# Side-chain changes in a minibinder against a Micrococcales amidohydrolase-related protein

The starting design is a 66-residue, three-helix minibinder that lays its first two helices across a mostly helical face of its target, an amidohydrolase-related domain-containing protein from Micrococcales. All structures and binding effects described here are computed, not measured.

Target sequence: MRTVDAHLHLWNRADGYRWLDGADEVLRRDVTAEEAGAELRAAGVDTAVLVQADDTEADTEFLLDTAEAHDWIVGVVGWVPIDDATRAERLLDHWADRRALRGVRQLLHDDPRDGLLSTPDARRLAALLAERDLVLDVPNAFPRLLGDATALAAAVTDLTIVVDHLAKPPTDPAGFDVWSAQLTAIAALPNTVAKVSGLSTAGRRFAADDARRAWDVALDGFGPDRLMVGGDWPITLTSGGYAPVWAALTELVGTLSPAERAMLLGGTAARVYRLDDVA

Starting design: ASERQIRRFERGLEAFLTVVLNYPAGSGDYRVPAKQVEAILQAMAHYLTPEEYDRIVERVIERRRQ

Here is the predicted structure of the unmutated complex.
Amino acid sequence: MRTVDAHLHLWNRADGYRWLDGADEVLRRDVTAEEAGAELRAAGVDTAVLVQADDTEADTEFLLDTAEAHDWIVGVVGWVPIDDATRAERLLDHWADRRALRGVRQLLHDDPRDGLLSTPDARRLAALLAERDLVLDVPNAFPRLLGDATALAAAVTDLTIVVDHLAKPPTDPAGFDVWSAQLTAIAALPNTVAKVSGLSTAGRRFAADDARRAWDVALDGFGPDRLMVGGDWPITLTSGGYAPVWAALTELVGTLSPAERAMLLGGTAARVYRLDDVA
Amino acid sequence: ASERQIRRFERGLEAFLTVVLNYPAGSGDYRVPAKQVEAILQAMAHYLTPEEYDRIVERVIERRRQ
């Protein structure tokens, strides 16, 4: 069973990324496939799915071009505008022959507008994605987005919704209780899956025990066949580096059976993003 | 529907009701919108038989009365 890192970022800084202006210096440069590939090889990770880092066509074109040039990049979660289904449809049609495109995401957690997942355009985009066997990733969904994501999943049952980073569990006790209930609620819907990814704290080496409480909630809610791990490179540079983060994720799932570990480390991502169809 | 899927719906509905009781609407920064329970019930209606649906609702109501 080949491993799949379900959540990897690359960026060519000339293509945008205003959020980088305030980011850690280690991130404020080009993040290349050559560097990431070396990190994955050193950690024993076979393949990865790239995920958009900016809400631009240029970022998605860069990711698609990069996937086509590197055999170890087996899928792309690109960007289309969730608030303009007509433009989104044109972009999806434009990219119809780009076989690496397996899903879309928008950085909704950074958008000050509430309710973007509850609009007629979002509903129409969801139907367009379902018709094309593409998935919708939802970033950092707790607390603003989980309710709307649940409603969208219930309304468009042919769409798979991917909850990135377990929706970013909070650390305070009251927040954790609310997050746990909301994550359990969306996990009840069979067309939802989640990524065990992005759970580190900048400046602190990531360890399996840091994620164990949130992991227990997610495993109970989704089960191993609707969970997938992701490294979240290059963010890992702020929390110990790629290989130690991947090792911590591997340790976290290590109590599962071999078949269930294979789901978390590759099988679920391959099914959800239809990664074997490209072969 | 499989027993696993029935159990997942029951757990999701129960978890949501527990949070509503502990953290009413407008409590701090955390909102538990009615739309999430409506979505669970809508999904249950789609994926379950009417008998399976009613059994889950009855079990959740009974458990909370105990």

Binder helix 1 crosses the target's Ala181, Thr184 and Ala188 and reaches Asp220 and Asp225 with its arginines. Helix 2 covers the target from Phe142 to Thr157 and also meets Ala185 and Pro190. Each variant is made from the best design so far, called the parent sequence.

## Arg8 to Trp and Tyr30 to His

Here Arg8 to Trp in helix 1 and Tyr30 to His in helix 2 are examined together. Predicted binding is greatly diminished. Arg8 hydrogen-bonds to the target's Phe222 backbone and forms a salt bridge with Asp225. Trp bonds to the Gly221 backbone instead but has no charge to offer, and the binder's Gln5 loses its contacts. His30 keeps the tyrosine's partners, so suspicion falls on position 8, although this pair cannot separate the effects.

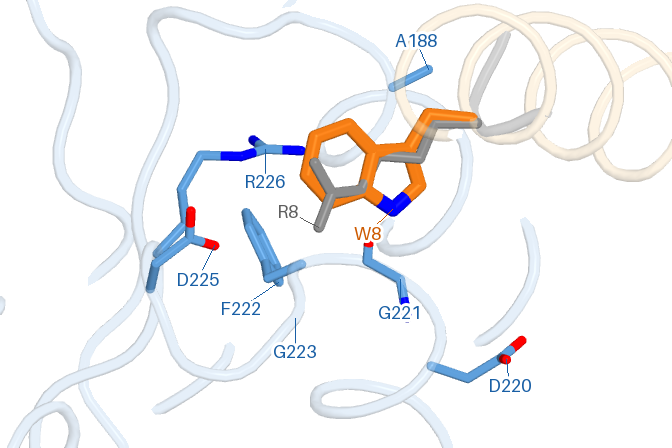
Arg8 to Trp, with the old side chain gray, the new one orange and target residues blue, including Gly221, Phe222, Asp225 and Arg226. Dashes in these pictures mark polar contacts in a single prediction; the text follows the consensus of the predictions, so the two can differ.

## His46 to Phe

Against the target, the His46 to Phe form is predicted to perform on a par with the parent sequence. Either ring rests on the target's Thr157 from helix 2. Only histidine hydrogen-bonds to it, so that bond seems dispensable.

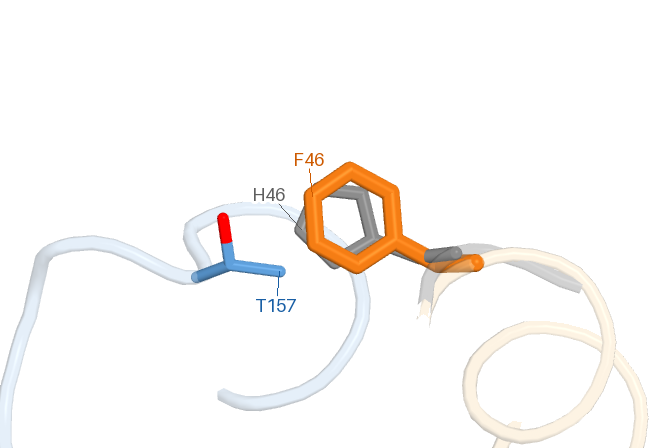
His46 to Phe beside target Thr157.

## Arg8 to Met and Arg11 to Ser

Versus the parent sequence, the variant with Arg8 to Met and Arg11 to Ser is predicted to be the weaker binder. Met8 settles against the target's Ala188, while Ser11 only grazes Thr184. Helix 1 gives up its salt bridges to Asp225 and Asp220 and the accompanying backbone hydrogen bonds, a plausible cost that cannot be assigned to either change alone.

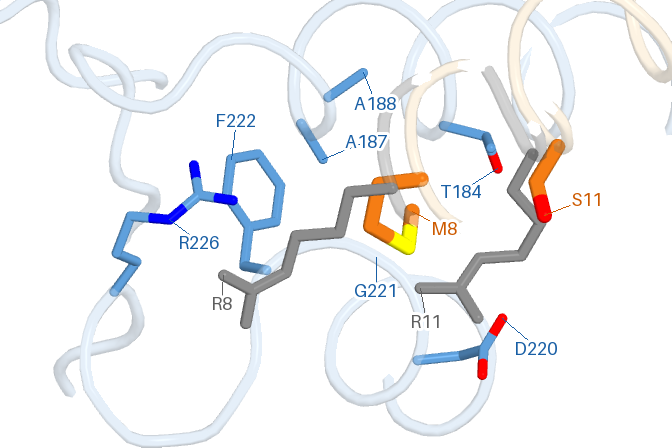
Arg8 to Met and Arg11 to Ser near target Thr184, Ala188, Asp220 and Phe222.

## Tyr47 to Phe

In terms of modelled binding, Tyr47 to Phe makes the binder inferior to the parent sequence. This helix 2 tyrosine lies against the target's Thr157 and Pro190, whereas Phe finds no lasting contact. The binder shifts, gaining contacts around target Ala185 and losing those of its Gln5 and Phe9. Tyrosine's extra reach or polarity may help seat the helix.

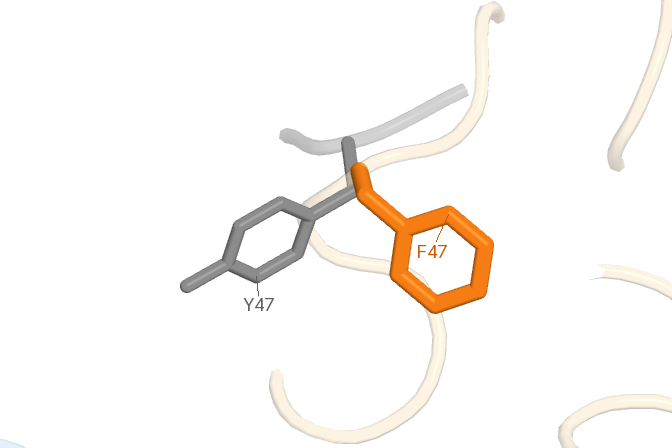
Tyr47 to Phe, with the old binder overlaid on the new pose.

## Arg8 to Glu

Here Arg8 to Glu is examined, and predicted binding falls sharply. The binder cannot be placed reliably, so its new contacts are unknown. A reasonable inference is that a carboxylate suits neither the target's Asp225 nor the nearby backbone carbonyls, which favor a hydrogen-bond donor.

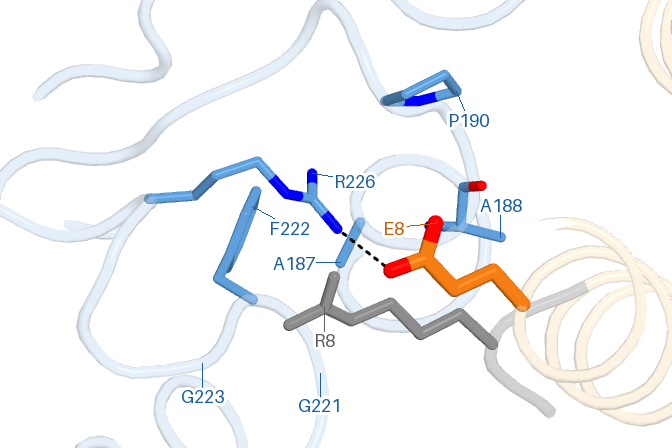
Arg8 to Glu with target Ala188, Gly221, Phe222 and Arg226.

## Gly28 to Met and Asp29 to Pro

The form carrying Gly28 to Met and Asp29 to Pro performs better than the parent sequence in the predictions. Neither original residue holds a contact, but Met28 now reaches the target's Val178 and Pro29 meets Ala174. Added nonpolar contact may explain the gain, and proline often fits well near the start of a helix, as it is here in helix 2. Neither change is tested alone, and both are carried forward.

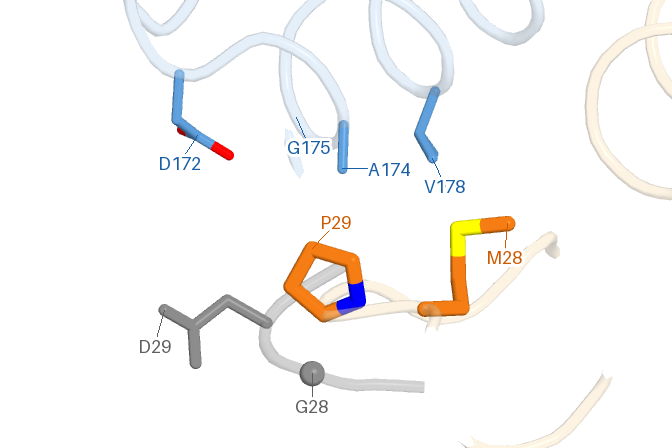
Gly28 to Met and Asp29 to Pro near target Ala174 and Val178, with the old binder overlaid on the new pose.

## Phe16 to Val

Versus the new parent sequence, the Phe16 to Val variant is expected to be the stronger binder. Phe16 in helix 1 presses on the target's Ala185, while Val only brushes Ala181 and Ala185, and some contacts elsewhere disappear. The contacts do not explain the gain, though the ring may be too bulky for this spot. Val16 is kept.

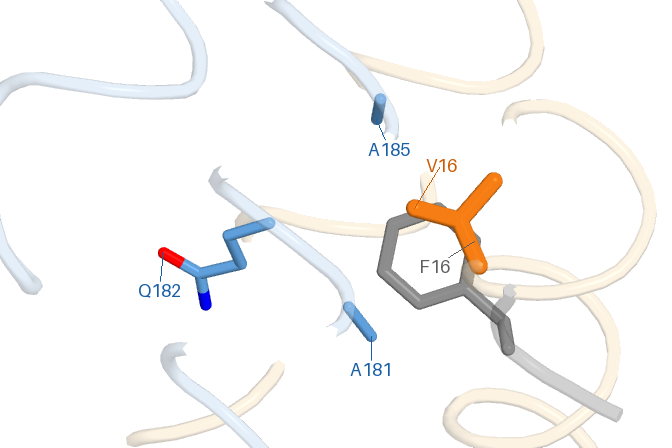
Phe16 to Val facing target Ala181, Gln182 and Ala185.

## Ala15 to Ser

For predicted binding, Ala15 to Ser leaves the binder level with the parent sequence. Both small side chains fit between helix 1 and the target's Ala181 and Thr184, and the hydroxyl adds no hydrogen bond to the target. Ala15 stays.

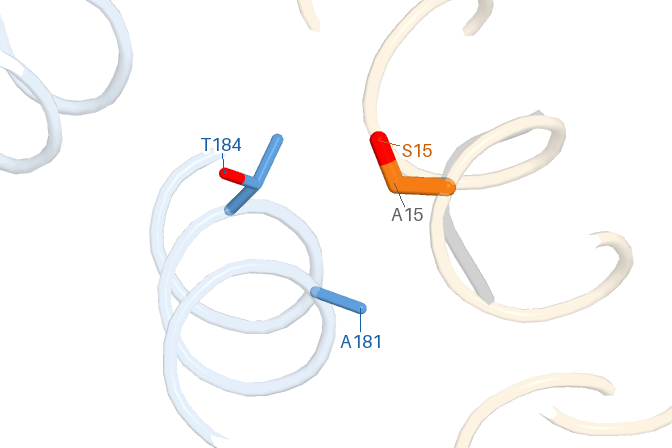
Ala15 to Ser against target Ala181 and Thr184.

## Ile56 to Val

Here the change is Ile56 to Val, and computed binding is essentially unaffected. Neither residue engages the target from helix 3, so trimming a methyl group probably matters little to the interface.

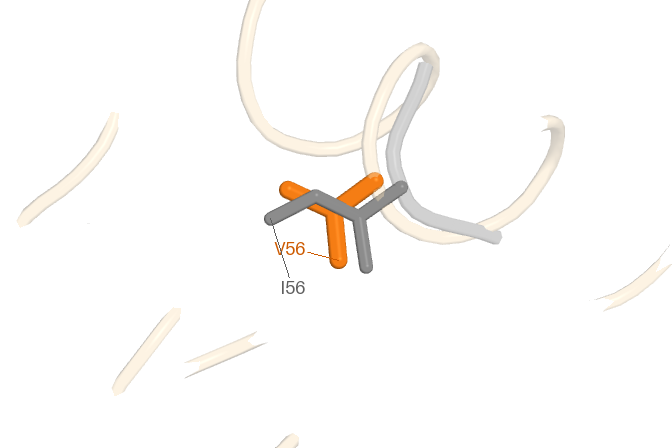
Ile56 to Val in the binder.

## Pro33 to Ala

Against the target, the Pro33 to Ala form is predicted to outperform the parent sequence. Pro33 leans on the target's Gln182, which Ala hardly reaches. Other contacts rearrange: the binder's Val16, Met28 and Pro29 pick up target Gln182, Arg144 and Val178, respectively, while its Val19 and Tyr30 lose some packing. Alanine restores a backbone NH within helix 2, which may let the helix settle more favorably. Ala33 is carried forward.

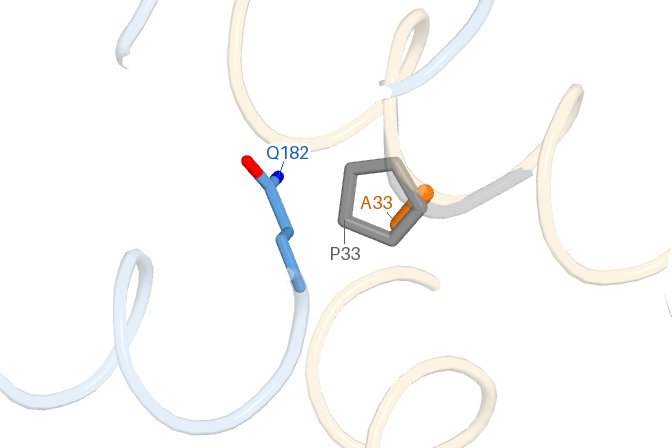
Pro33 to Ala beside target Gln182.

## Gln42 to Leu

Compared with the parent sequence, the Gln42 to Leu variant is modelled as an equally good binder. Both residues touch the target's Ala154 from helix 2, and extra hydrophobicity apparently earns nothing there.

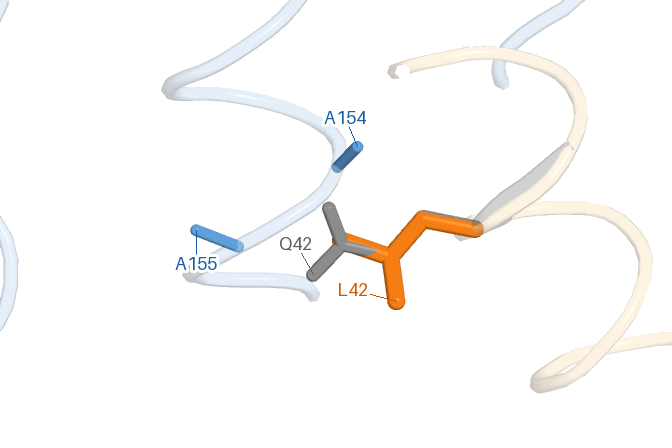
Gln42 to Leu near target Ala154 and Ala155.

## Arg11 to Lys

In terms of expected binding, Arg11 to Lys puts the binder on par with the parent sequence. Lysine preserves both the salt bridge and the backbone hydrogen bond to the target's Asp220, and it also touches Thr184. Either long, positive side chain seems to serve.

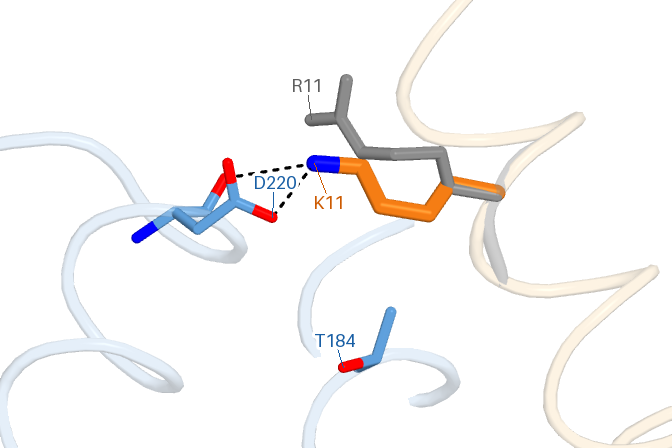
Arg11 to Lys with target Thr184 and Asp220.

## Tyr23 to Phe

Here Tyr23 to Phe is examined, with little effect on predicted binding. This loop residue contacts the target's Val178 either way. The starting design's hydrogen bond to target Asp177 is already absent in the parent sequence, which may be why the hydroxyl is not missed.

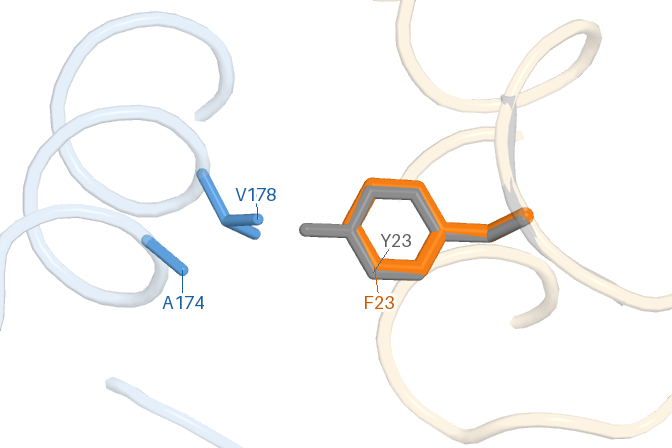
Tyr23 to Phe near target Ala174 and Val178.

## Val32 to Thr

The Val32 to Thr form is computed to perform about as well as the parent sequence. Threonine has much the same branched shape and keeps helix 2 in touch with the target's Leu146 and Gln182. The binder's Gln36 and Ala39 lose some packing at no evident cost.

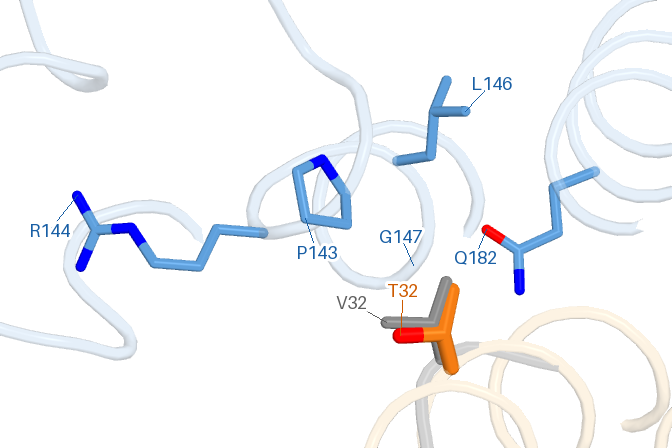
Val32 to Thr among target Pro143, Leu146, Gly147 and Gln182.

## Tyr47 to Trp

Versus the parent sequence, the Tyr47 to Trp variant is predicted to bind about equally well. Trp retains the contacts with target Thr157 and Pro190 that Phe loses in the earlier background. Both Tyr and Trp are larger than Phe and carry a polar group, so either property could matter.

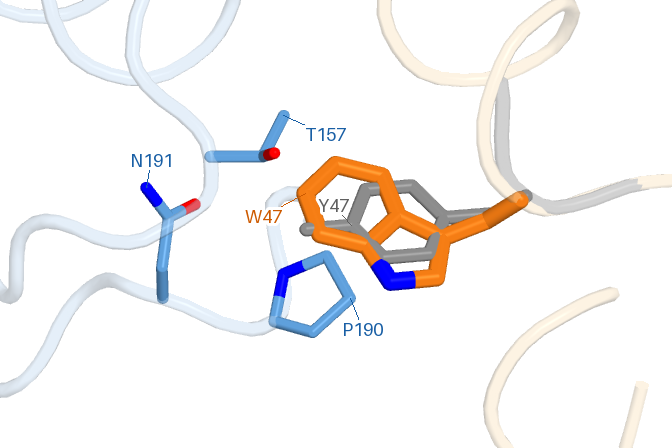
Tyr47 to Trp beside target Thr157, Pro190 and Asn191.

## Arg11 to Lys and Tyr23 to Glu

For modelled binding, Arg11 to Lys with Tyr23 to Glu leaves the binder comparable to the parent sequence. Lys11 again holds the target's Asp220, while Glu23 scarcely reaches Val178. Since Lys11 alone is neutral, the loop's aromatic ring appears unnecessary here.

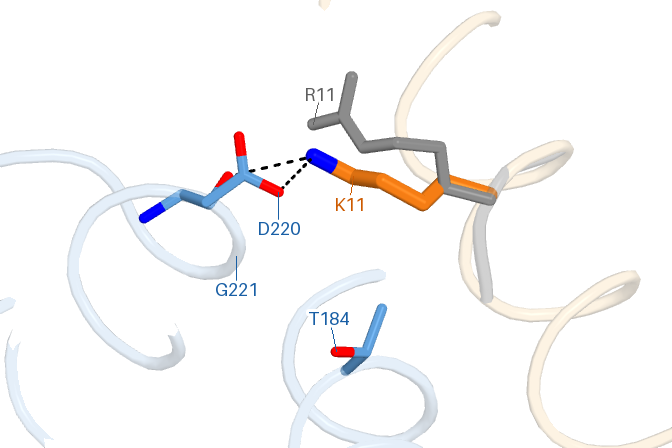
Arg11 to Lys in the paired variant, near target Thr184, Asp220 and Gly221.

## Lys35 to Thr

Here Lys35 to Thr in helix 2 is examined, and predicted binding is about the same. Threonine still meets the target's Gly147 but forfeits the salt bridge to Asp148, suggesting that this charge pair contributes little.

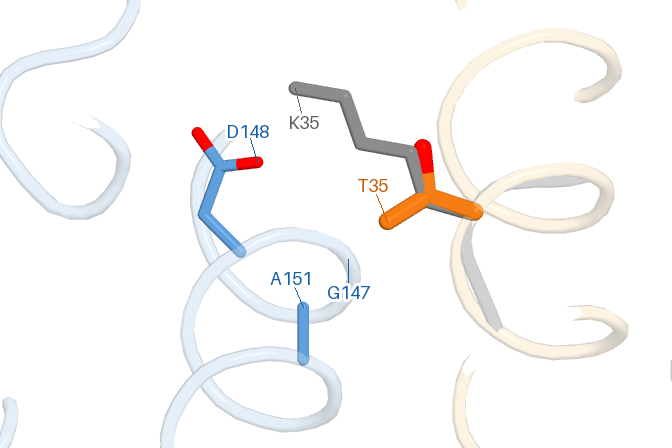
Lys35 to Thr near target Gly147, Asp148 and Ala151.

## The resulting design and what the target wants

The best design combines Phe16 to Val, Gly28 to Met, Asp29 to Pro and Pro33 to Ala. It is predicted to bind far better than the start, with a confidently modelled interface.

Final design: ASERQIRRFERGLEAVLTVVLNYPAGSMPYRVAAKQVEAILQAMAHYLTPEEYDRIVERVIERRRQ

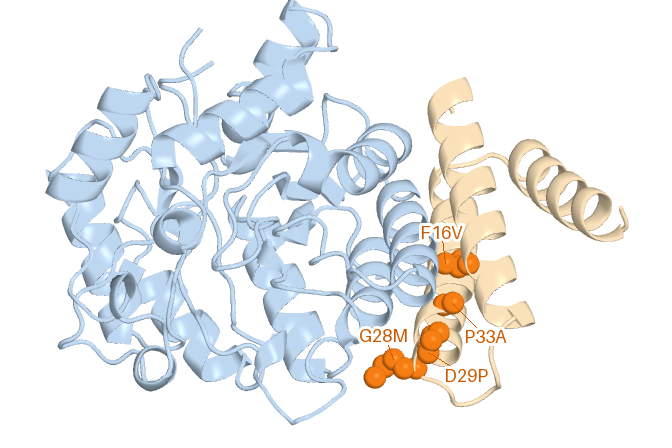
The final complex, with the target pale blue, the binder pale orange and side chains that differ from the start as orange spheres.

On binder helix 1, the predictions favor positive hydrogen-bond donors facing the target's Asp220 to Phe222: Arg at position 8, and Arg or Lys at 11. In the final model Arg8 bonds to the target's Gly221 and Phe222 backbone without the Asp225 salt bridge, so its value may extend beyond charge. The alanine-rich target surface nearby suits compact residues, with Ala or Ser at binder position 15 and Val over Phe at 16.

On helix 2, they favor Met28 and Pro29 as a pair, Ala at 33, and Tyr or Trp at 47. The binder's Gln36 hydrogen-bonds to target Thr150 and Gln182 in both the starting and final designs, but it is never varied. Binder positions 23, 32, 35, 42, 46 and 56 tolerate the changes tried. The predictions argue against Glu at 8, removing both helix 1 interface arginines in favor of neutral residues, Phe at 16 or 47, and proline at 33.